# Nanobody recognition of an XRE family transcriptional regulator

The target was an XRE family transcriptional regulator from Microbacteriaceae.

Target sequence: MTITTAEQWTQYCRMLGENLSTARAARGLSQEQVARAAGLATFTYQKLEKGESNPGSPANPRLHTLVSLALVLNLELATMLPSAALAKA

Starting nanobody, numbered sequentially along the chain: EVQLVESGGGVVQPGGSLRLSCAASGFTISKYIMAWYRQAAGIERELIASIFQNGSTNYVDSVKGRFTISRDNSENTMYLQMNSLRAEDTGLYYCARIDLGTGPKFYWGQGTLVTVSS

In silico complex, binder last:
Amino acid sequence: MTITTAEQWTQYCRMLGENLSTARAARGLSQEQVARAAGLATFTYQKLEKGESNPGSPANPRLHTLVSLALVLNLELATMLPSAALAKA
Amino acid sequence: EVQLVESGGGVVQPGGSLRLSCAASGFTISKYIMAWYRQAAGIERELIASIFQNGSTNYVDSVKGRFTISRDNSENTMYLQMNSLRAEDTGLYYCARIDLGTGPKFYWGQGTLVTVSS
Repeated sequence: MTITTAEQWTQYCRMLGENLSTARAARGLSQEQVARAAGLATFTYQKLEKGESNPGSPANPRLHTLVSLALVLNLELATMLPSAALAKA
Repeated sequence: EVQLVESGGGVVQPGGSLRLSCAASGFTISKYIMAWYRQAAGIERELIASIFQNGSTNYVDSVKGRFTISRDNSENTMYLQMNSLRAEDTGLYYCARIDLGTGPKFYWGQGTLVTVSS
């Protein structure tokens, strides 16, 4: 059984943010364009790319937000999300 | 092992055409985000075109309407058809595989040189 610690969760959120940024760049989209298409404020999306909800706090995006982002970026959700097993390593 | 081998670069006059190829081995190209990047002298590599797993494509504005990215899954090969070439298109062209897994990771080919000059 794997337990997600605060450190593991912080690392997971950073990896997710990096995945989002890379996929967005590969789509040729600005952060504003992705945020608008996904129904997010631009600042909220910018924080997700940094892995944060507030300065120094890890993100915890809702599933609805994650699905919306996957659709905007034209990705399978599973491809966009980091592997939980790898976040532990 | 993952390998990407670009070919098709060369010298061409403005207005001319070239077709670049990226032969992939060690993986199935349709399962990954694949892209073409361009590096001009003194500038970092920049994305110019991409093709996602579902076949959707994207282009930077400077090449839209002139360049076409495609892939042939049976040959495990990605292409870049470049028409109406301009001097500003001169550069080293790289194909890339973009993995998102445990955070993004890039796999690069060696690059193929395209020179557009009269």

All structures, and every judgement that a substitution strengthened, weakened or maintained binding, came from computation rather than experiment.

## The CDR2 and CDR3 contact surfaces

Trial 1, N58I/P104D, gave a large predicted loss against the starting design. Binder Asn58 had hydrogen-bonded to the backbone of target Arg27, while Pro104 in CDR3 had rested against target Glu18, Asn19 and Thr22. The variant could not be placed reliably, but isoleucine cannot form that side-chain bond, and aspartate may have repelled Glu18.

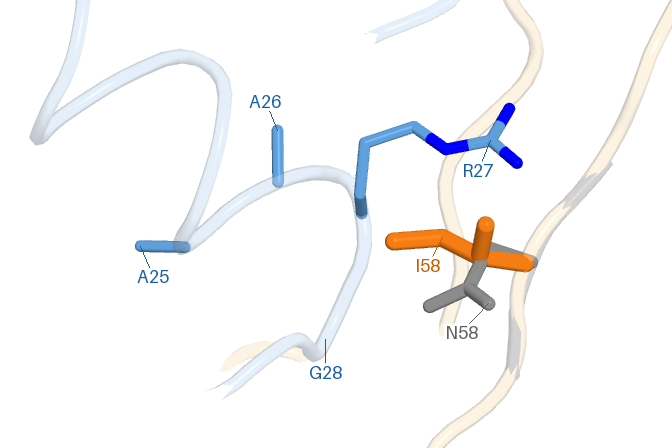
N58I overlaid on the earlier pose near target Ala26, Arg27 and Gly28, with the old side chain gray, the new one orange and target residues blue. Dashes in these pictures mark polar contacts in a single prediction; a bond that most other predictions lack is treated as absent in the text.

In trial 2, N54K/G103L produced a predicted loss. Binder Asn54 had hydrogen-bonded to target Asn74, and binder Gly103 had only grazed target Met15, Glu18 and Asn19. With no dependable model of the new complex, the cause remained open.

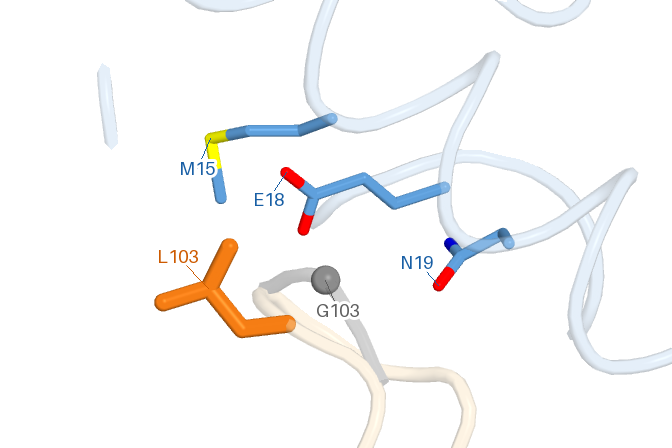
G103L beside target Met15, Glu18 and Asn19.

S56D/L100Y, in trial 3, brought a large predicted loss. Binder Ser56 had hydrogen-bonded to target Arg27 and Asn74, and binder Leu100 had lain against target Asn19, Thr22 and Leu75. The new binding mode was uncertain, although either the added charge or the bulkier ring might have disturbed these contacts.

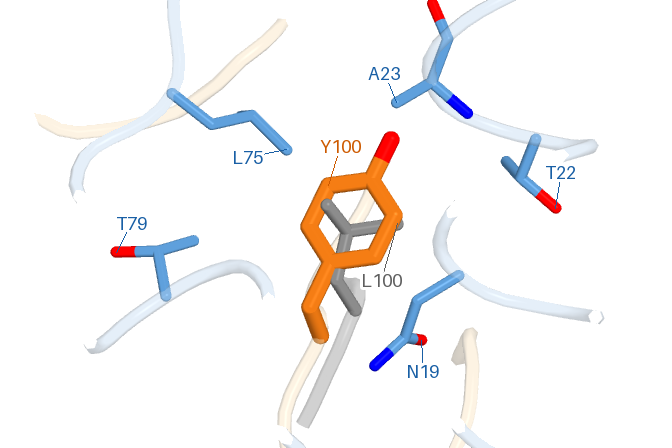
L100Y among target Asn19, Thr22, Ala23 and Leu75.

Trial 4 introduced N54Y/N58Y, a predicted gain that became the current lead. Binder Tyr54 bonded to target Asn74 through its backbone and packed along Asn74, Leu75 and Glu76. Binder Tyr58 gave up the hydrogen bond to target Arg27 but covered both Arg27 and Gly28. The binder's Phe52 and Gln53 also gained contacts, while its Leu100 left target Leu75. Broader packing probably outweighed the lost bond.

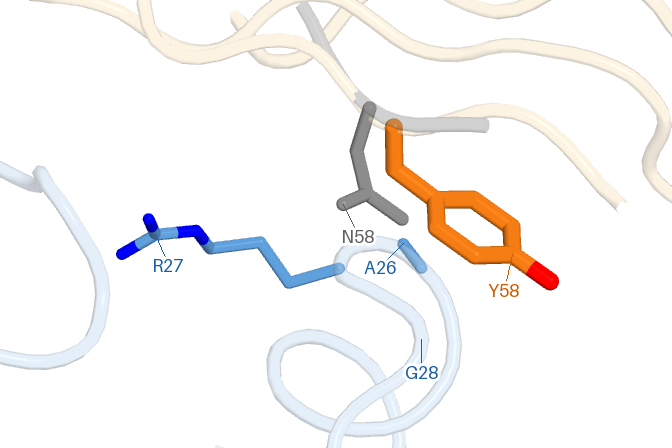
N58Y beside target Ala26, Arg27 and Gly28.

## CDR2 around target Arg27 and Asn74

Applied to this lead in trial 5, Q53S/Y58N caused a large predicted loss. Binder Gln53 had packed on target Leu75, Glu76 and Thr79, hydrogen-bonding to Thr79 and the Glu76 backbone. No trustworthy pose emerged, but serine was plausibly too short for those bonds, and the ring at binder position 58 was also gone.

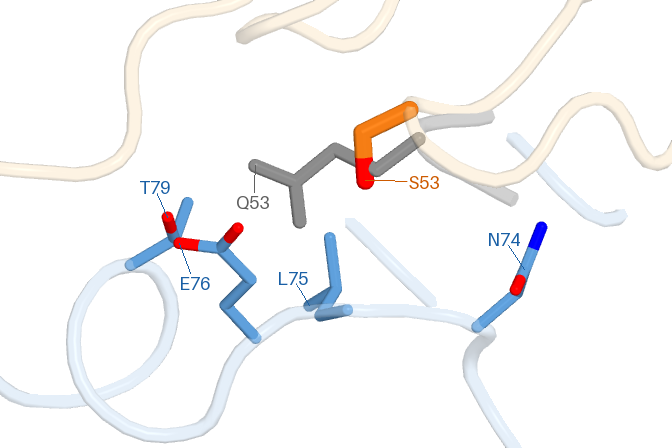
Q53S near target Leu75, Glu76 and Thr79.

Trial 6, S56N/Y58N, registered a predicted loss. Binder Asn56 preserved serine's hydrogen bonds to target Asn74 and also touched Arg27, whereas binder Asn58 no longer reached target Gly28. Removal of the tyrosine therefore seemed the likelier cause.

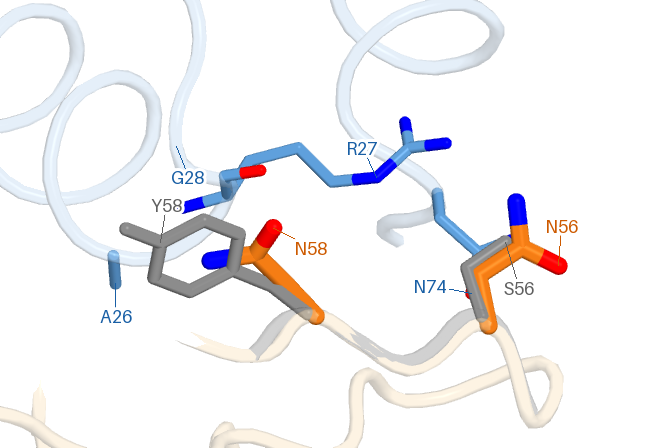
S56N/Y58N with target Arg27, Gly28 and Asn74.

With F52A/Y54L, trial 7 yielded a predicted gain and replaced the current lead. Binder Phe52 had touched target Ala23, Ala26, Arg27 and Leu73 through Leu75, but alanine met only Asn74. Binder Leu54 packed on target Asn74 and Leu75, and its hydrogen bond to Asn74 now joined backbone to backbone. Reduced packing did not explain the gain, though smaller side chains may have let the main chains pair more comfortably.

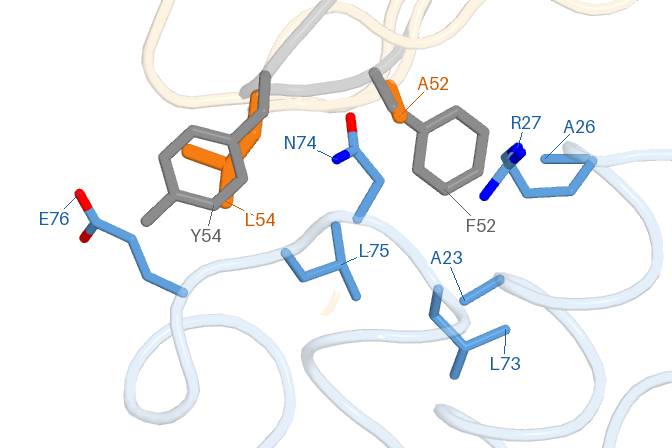
F52A/Y54L with target Ala23, Ala26, Arg27 and Leu73 through Glu76.

## CDR3 and the flanking CDR2 contacts

Trial 8 combined Y58N/L100F, at a large predicted loss. Binder Asn58 recovered its bond to the target Arg27 backbone but relinquished Gly28. Binder Phe100 retained leucine's contacts and added target Ala23. These additions apparently could not replace the tyrosine, and the new ring may itself have fitted poorly.

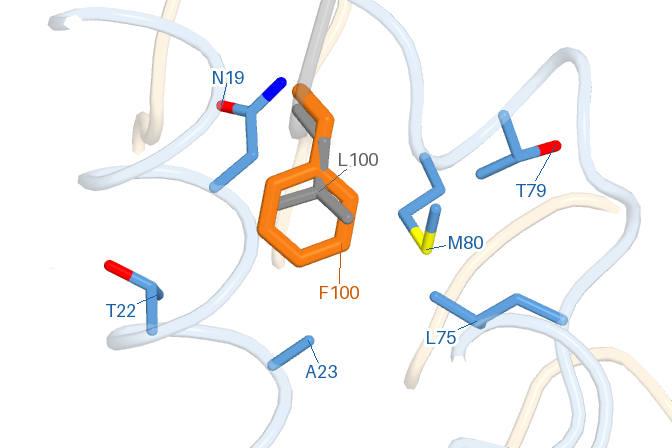
L100F among target Asn19, Thr22, Ala23 and Thr79.

For Y58Q/G103R, trial 9 returned a predicted loss. Binder Arg103 formed a salt bridge with target Glu18, and binder Ser50 and Ala52 picked up target Arg27. However, binder Gln58 missed target Gly28, and the backbone of binder Leu100 lost its bond to target Asn19. Surface salt bridges often contribute little because water competes for both charges, which may have applied here.

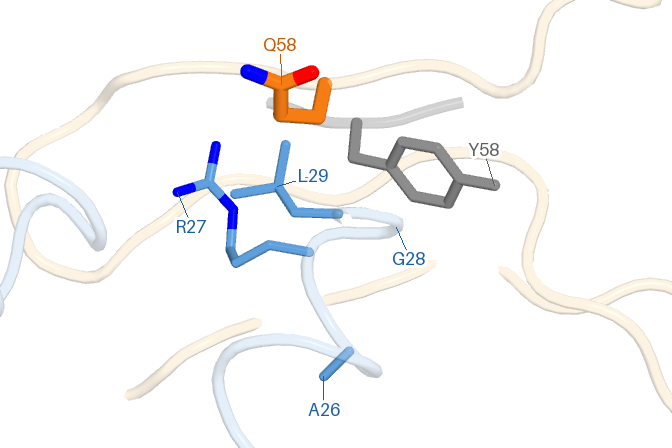
Y58Q beside target Ala26 through Leu29.

G101Y/T102S made trial 10 a predicted gain, and both substitutions were carried forward. Binder Tyr101 kept glycine's main-chain bond to target Ser83, added another hydrogen bond to it, and packed against Ser83 and Leu86. Binder Ser102 also met target Leu86, whereas threonine had hardly engaged the target. This fuller hold on the loop presumably offset the separation of binder Leu100 from target Thr22.

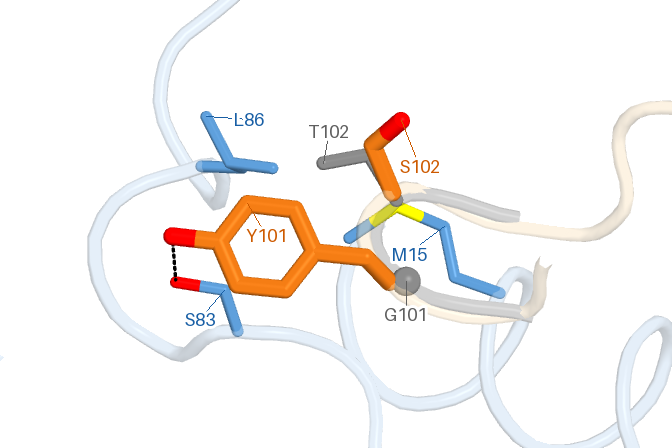
G101Y/T102S with target Met15, Ser83 and Leu86.

## The target loops at Asn74 and Ser83

Trial 11, L54V/Y101F, resulted in a large predicted loss. Binder Leu54 and Tyr101 had held target Asn74 and Ser83, respectively, and the variant had no reliable pose. Valine, which branches close to the backbone, may have hindered main-chain pairing, while phenylalanine lacked tyrosine's hydrogen-bonding hydroxyl.

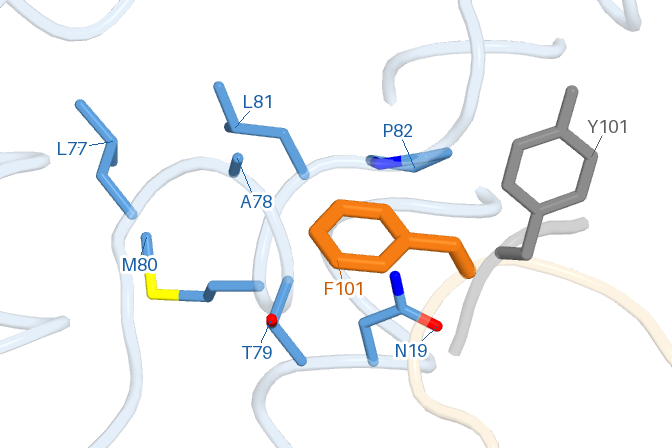
Y101F overlaid on the earlier pose near target Asn19 and Leu77 through Pro82.

In trial 12, L100F/Y101G led to a predicted loss. Binder Phe100 reached beyond target Asn19 to Thr22, Ala23 and Thr79. Binder Gly101 made main-chain bonds to target Ser83 and Ala84 but lost tyrosine's packing on Ser83 and Leu86. Extra contact with the helices seemingly did not compensate.

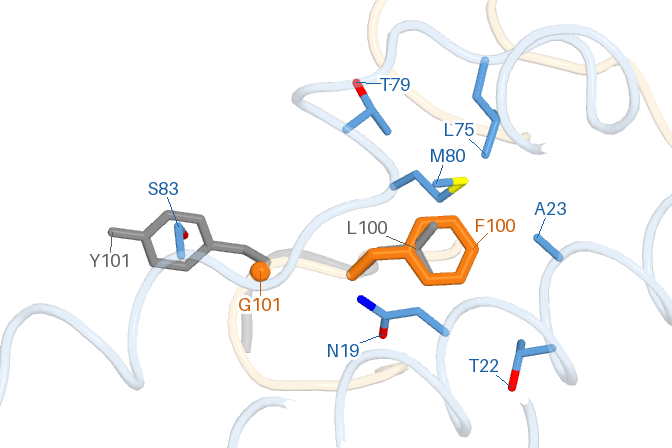
L100F/Y101G with target Asn19, Thr22, Ala23, Thr79 and Ser83.

The outcome of Q53K/Y58N, trial 13, was a large predicted loss. The complex could not be modelled with confidence. Lysine is long but, unlike glutamine, cannot accept a side-chain hydrogen bond, so the network at target Glu76 and Thr79 may have suffered alongside the packing of binder position 58.

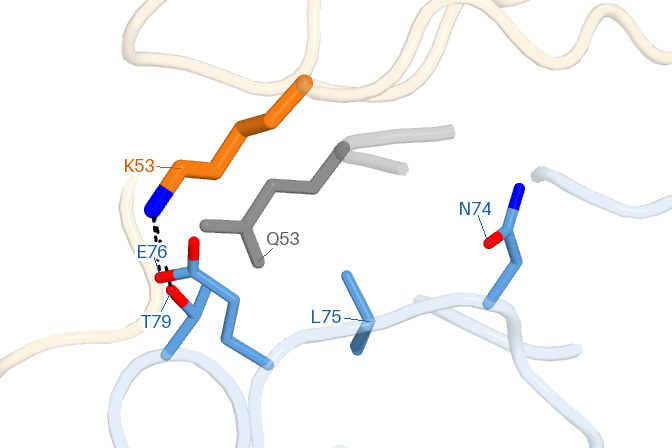
Q53K near target Leu75, Glu76 and Thr79.

Trial 14 restored two starting residues with L54N/Y101G and incurred a large predicted loss. Binder Asn54 still touched target Asn74 but lost the main-chain bond and the Leu75 contact. Binder Gly101 left target Ser83 and Leu86, bonding instead to Asn19. The binder's Ile33, Ala52 and Gln53 also shed contacts, suggesting a looser hold on both loops despite added packing by its Leu100.

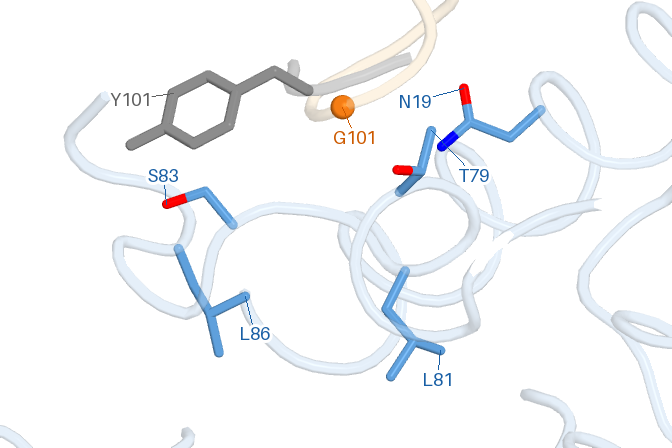
Y101G with target Asn19, Ser83 and Leu86.

## The CDR2 turn and its neighbours

A52L/Y58Q, in trial 15, showed a large predicted loss. Binder Leu52 added contacts with target Ala26 and Arg27, while framework Leu47 of the binder lost Ala26. Binder Gln58 still touched target Arg27 and Gly28. The contacts did not account for so large an effect, although they suggested that merely reaching Gly28 was insufficient.

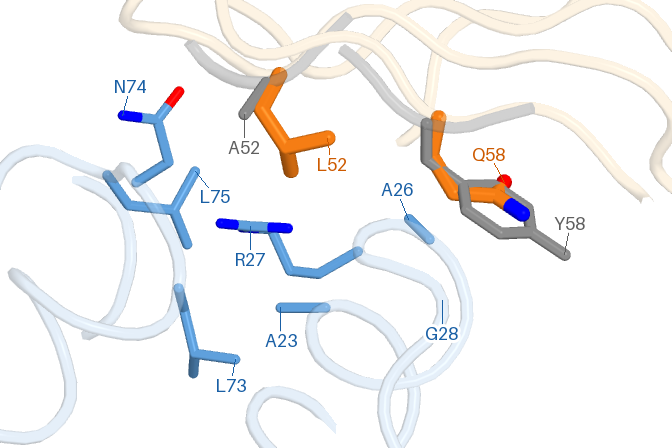
A52L/Y58Q with target Ala26, Arg27, Gly28 and Asn74.

Trial 16 paired Q53W/G55T, with a large predicted loss. Binder Trp53 bonded to the target Asn74 backbone in place of glutamine's bonds to Glu76 and Thr79. Binder Thr55 made no lasting contact, and the backbone bonds from binder positions 54, 55 and 56 to target Asn74 all disappeared. Glycine permits unusual backbone angles, so replacing it may have reshaped the turn.

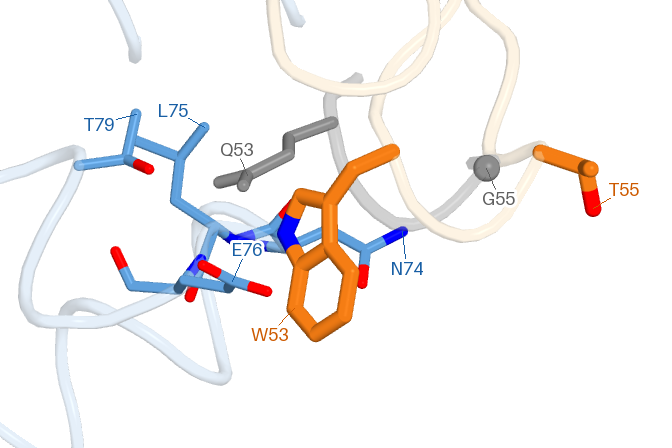
Q53W/G55T beside target Asn74, Leu75, Glu76 and Thr79.

In trial 17, G55M/Y58G gave a large predicted loss. Binder Met55 lost glycine's backbone bond to target Asn74, and binder Gly58 only brushed target Arg27. The binder's Gln53 and Leu54 also came away from target Leu75, consistent with a distorted turn compounding the removal of the ring.

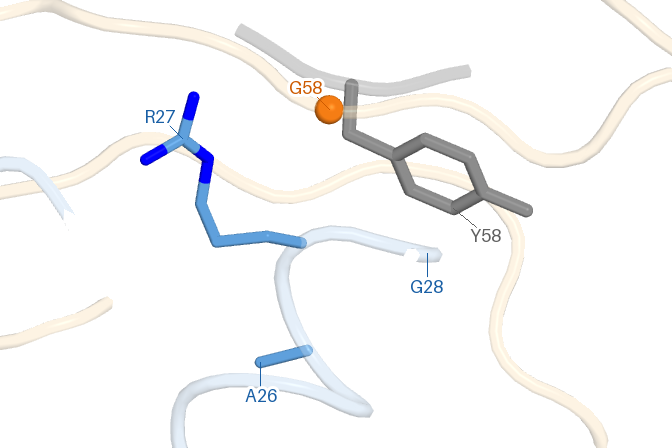
Y58G beside target Ala26, Arg27 and Gly28.

## What the target wants from a binder

The best design was that of trial 10, carrying F52A/N54L/N58Y/G101Y/T102S. It had a confidently modelled interface and represented a large predicted gain over the start.

Final sequence: EVQLVESGGGVVQPGGSLRLSCAASGFTISKYIMAWYRQAAGIERELIASIAQLGSTYYVDSVKGRFTISRDNSENTMYLQMNSLRAEDTGLYYCARIDLYSGPKFYWGQGTLVTVSS

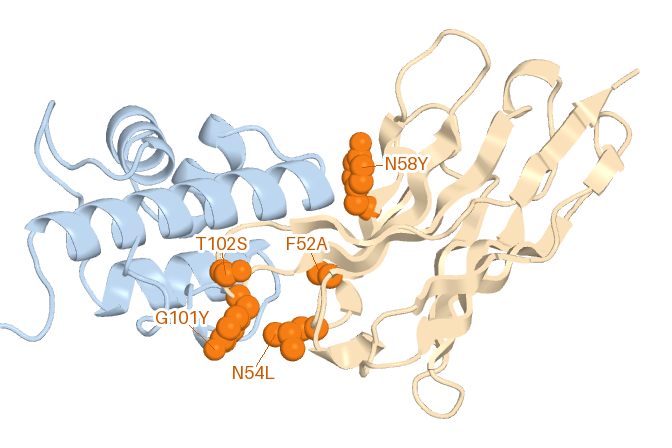
The final complex, with the target pale blue, the binder pale orange and side chains that differ from the start as orange spheres.

The predictions favored a CDR2 whose backbone held target Asn74, with a small Ala52, hydrophobic Leu54, flexible Gly55 and polar Ser56. Beside these, the amide of binder Gln53 bonded to target Glu76 and Thr79, and the aromatic ring of binder Tyr58 covered target Arg27 and Gly28. In CDR3, they favored an aliphatic Leu100 at target Asn19, Pro104 against the same helix, and Tyr101 with a small Ser102 at target Ser83 and Leu86.

They disfavored variants that replaced binder Gln53, Gly55, Tyr58 or Tyr101, put an aromatic ring at position 100, or introduced charge at the positions tried. Because substitutions always came in pairs, each single-residue preference remained an inference, with retention of Tyr58 the most repeatedly supported.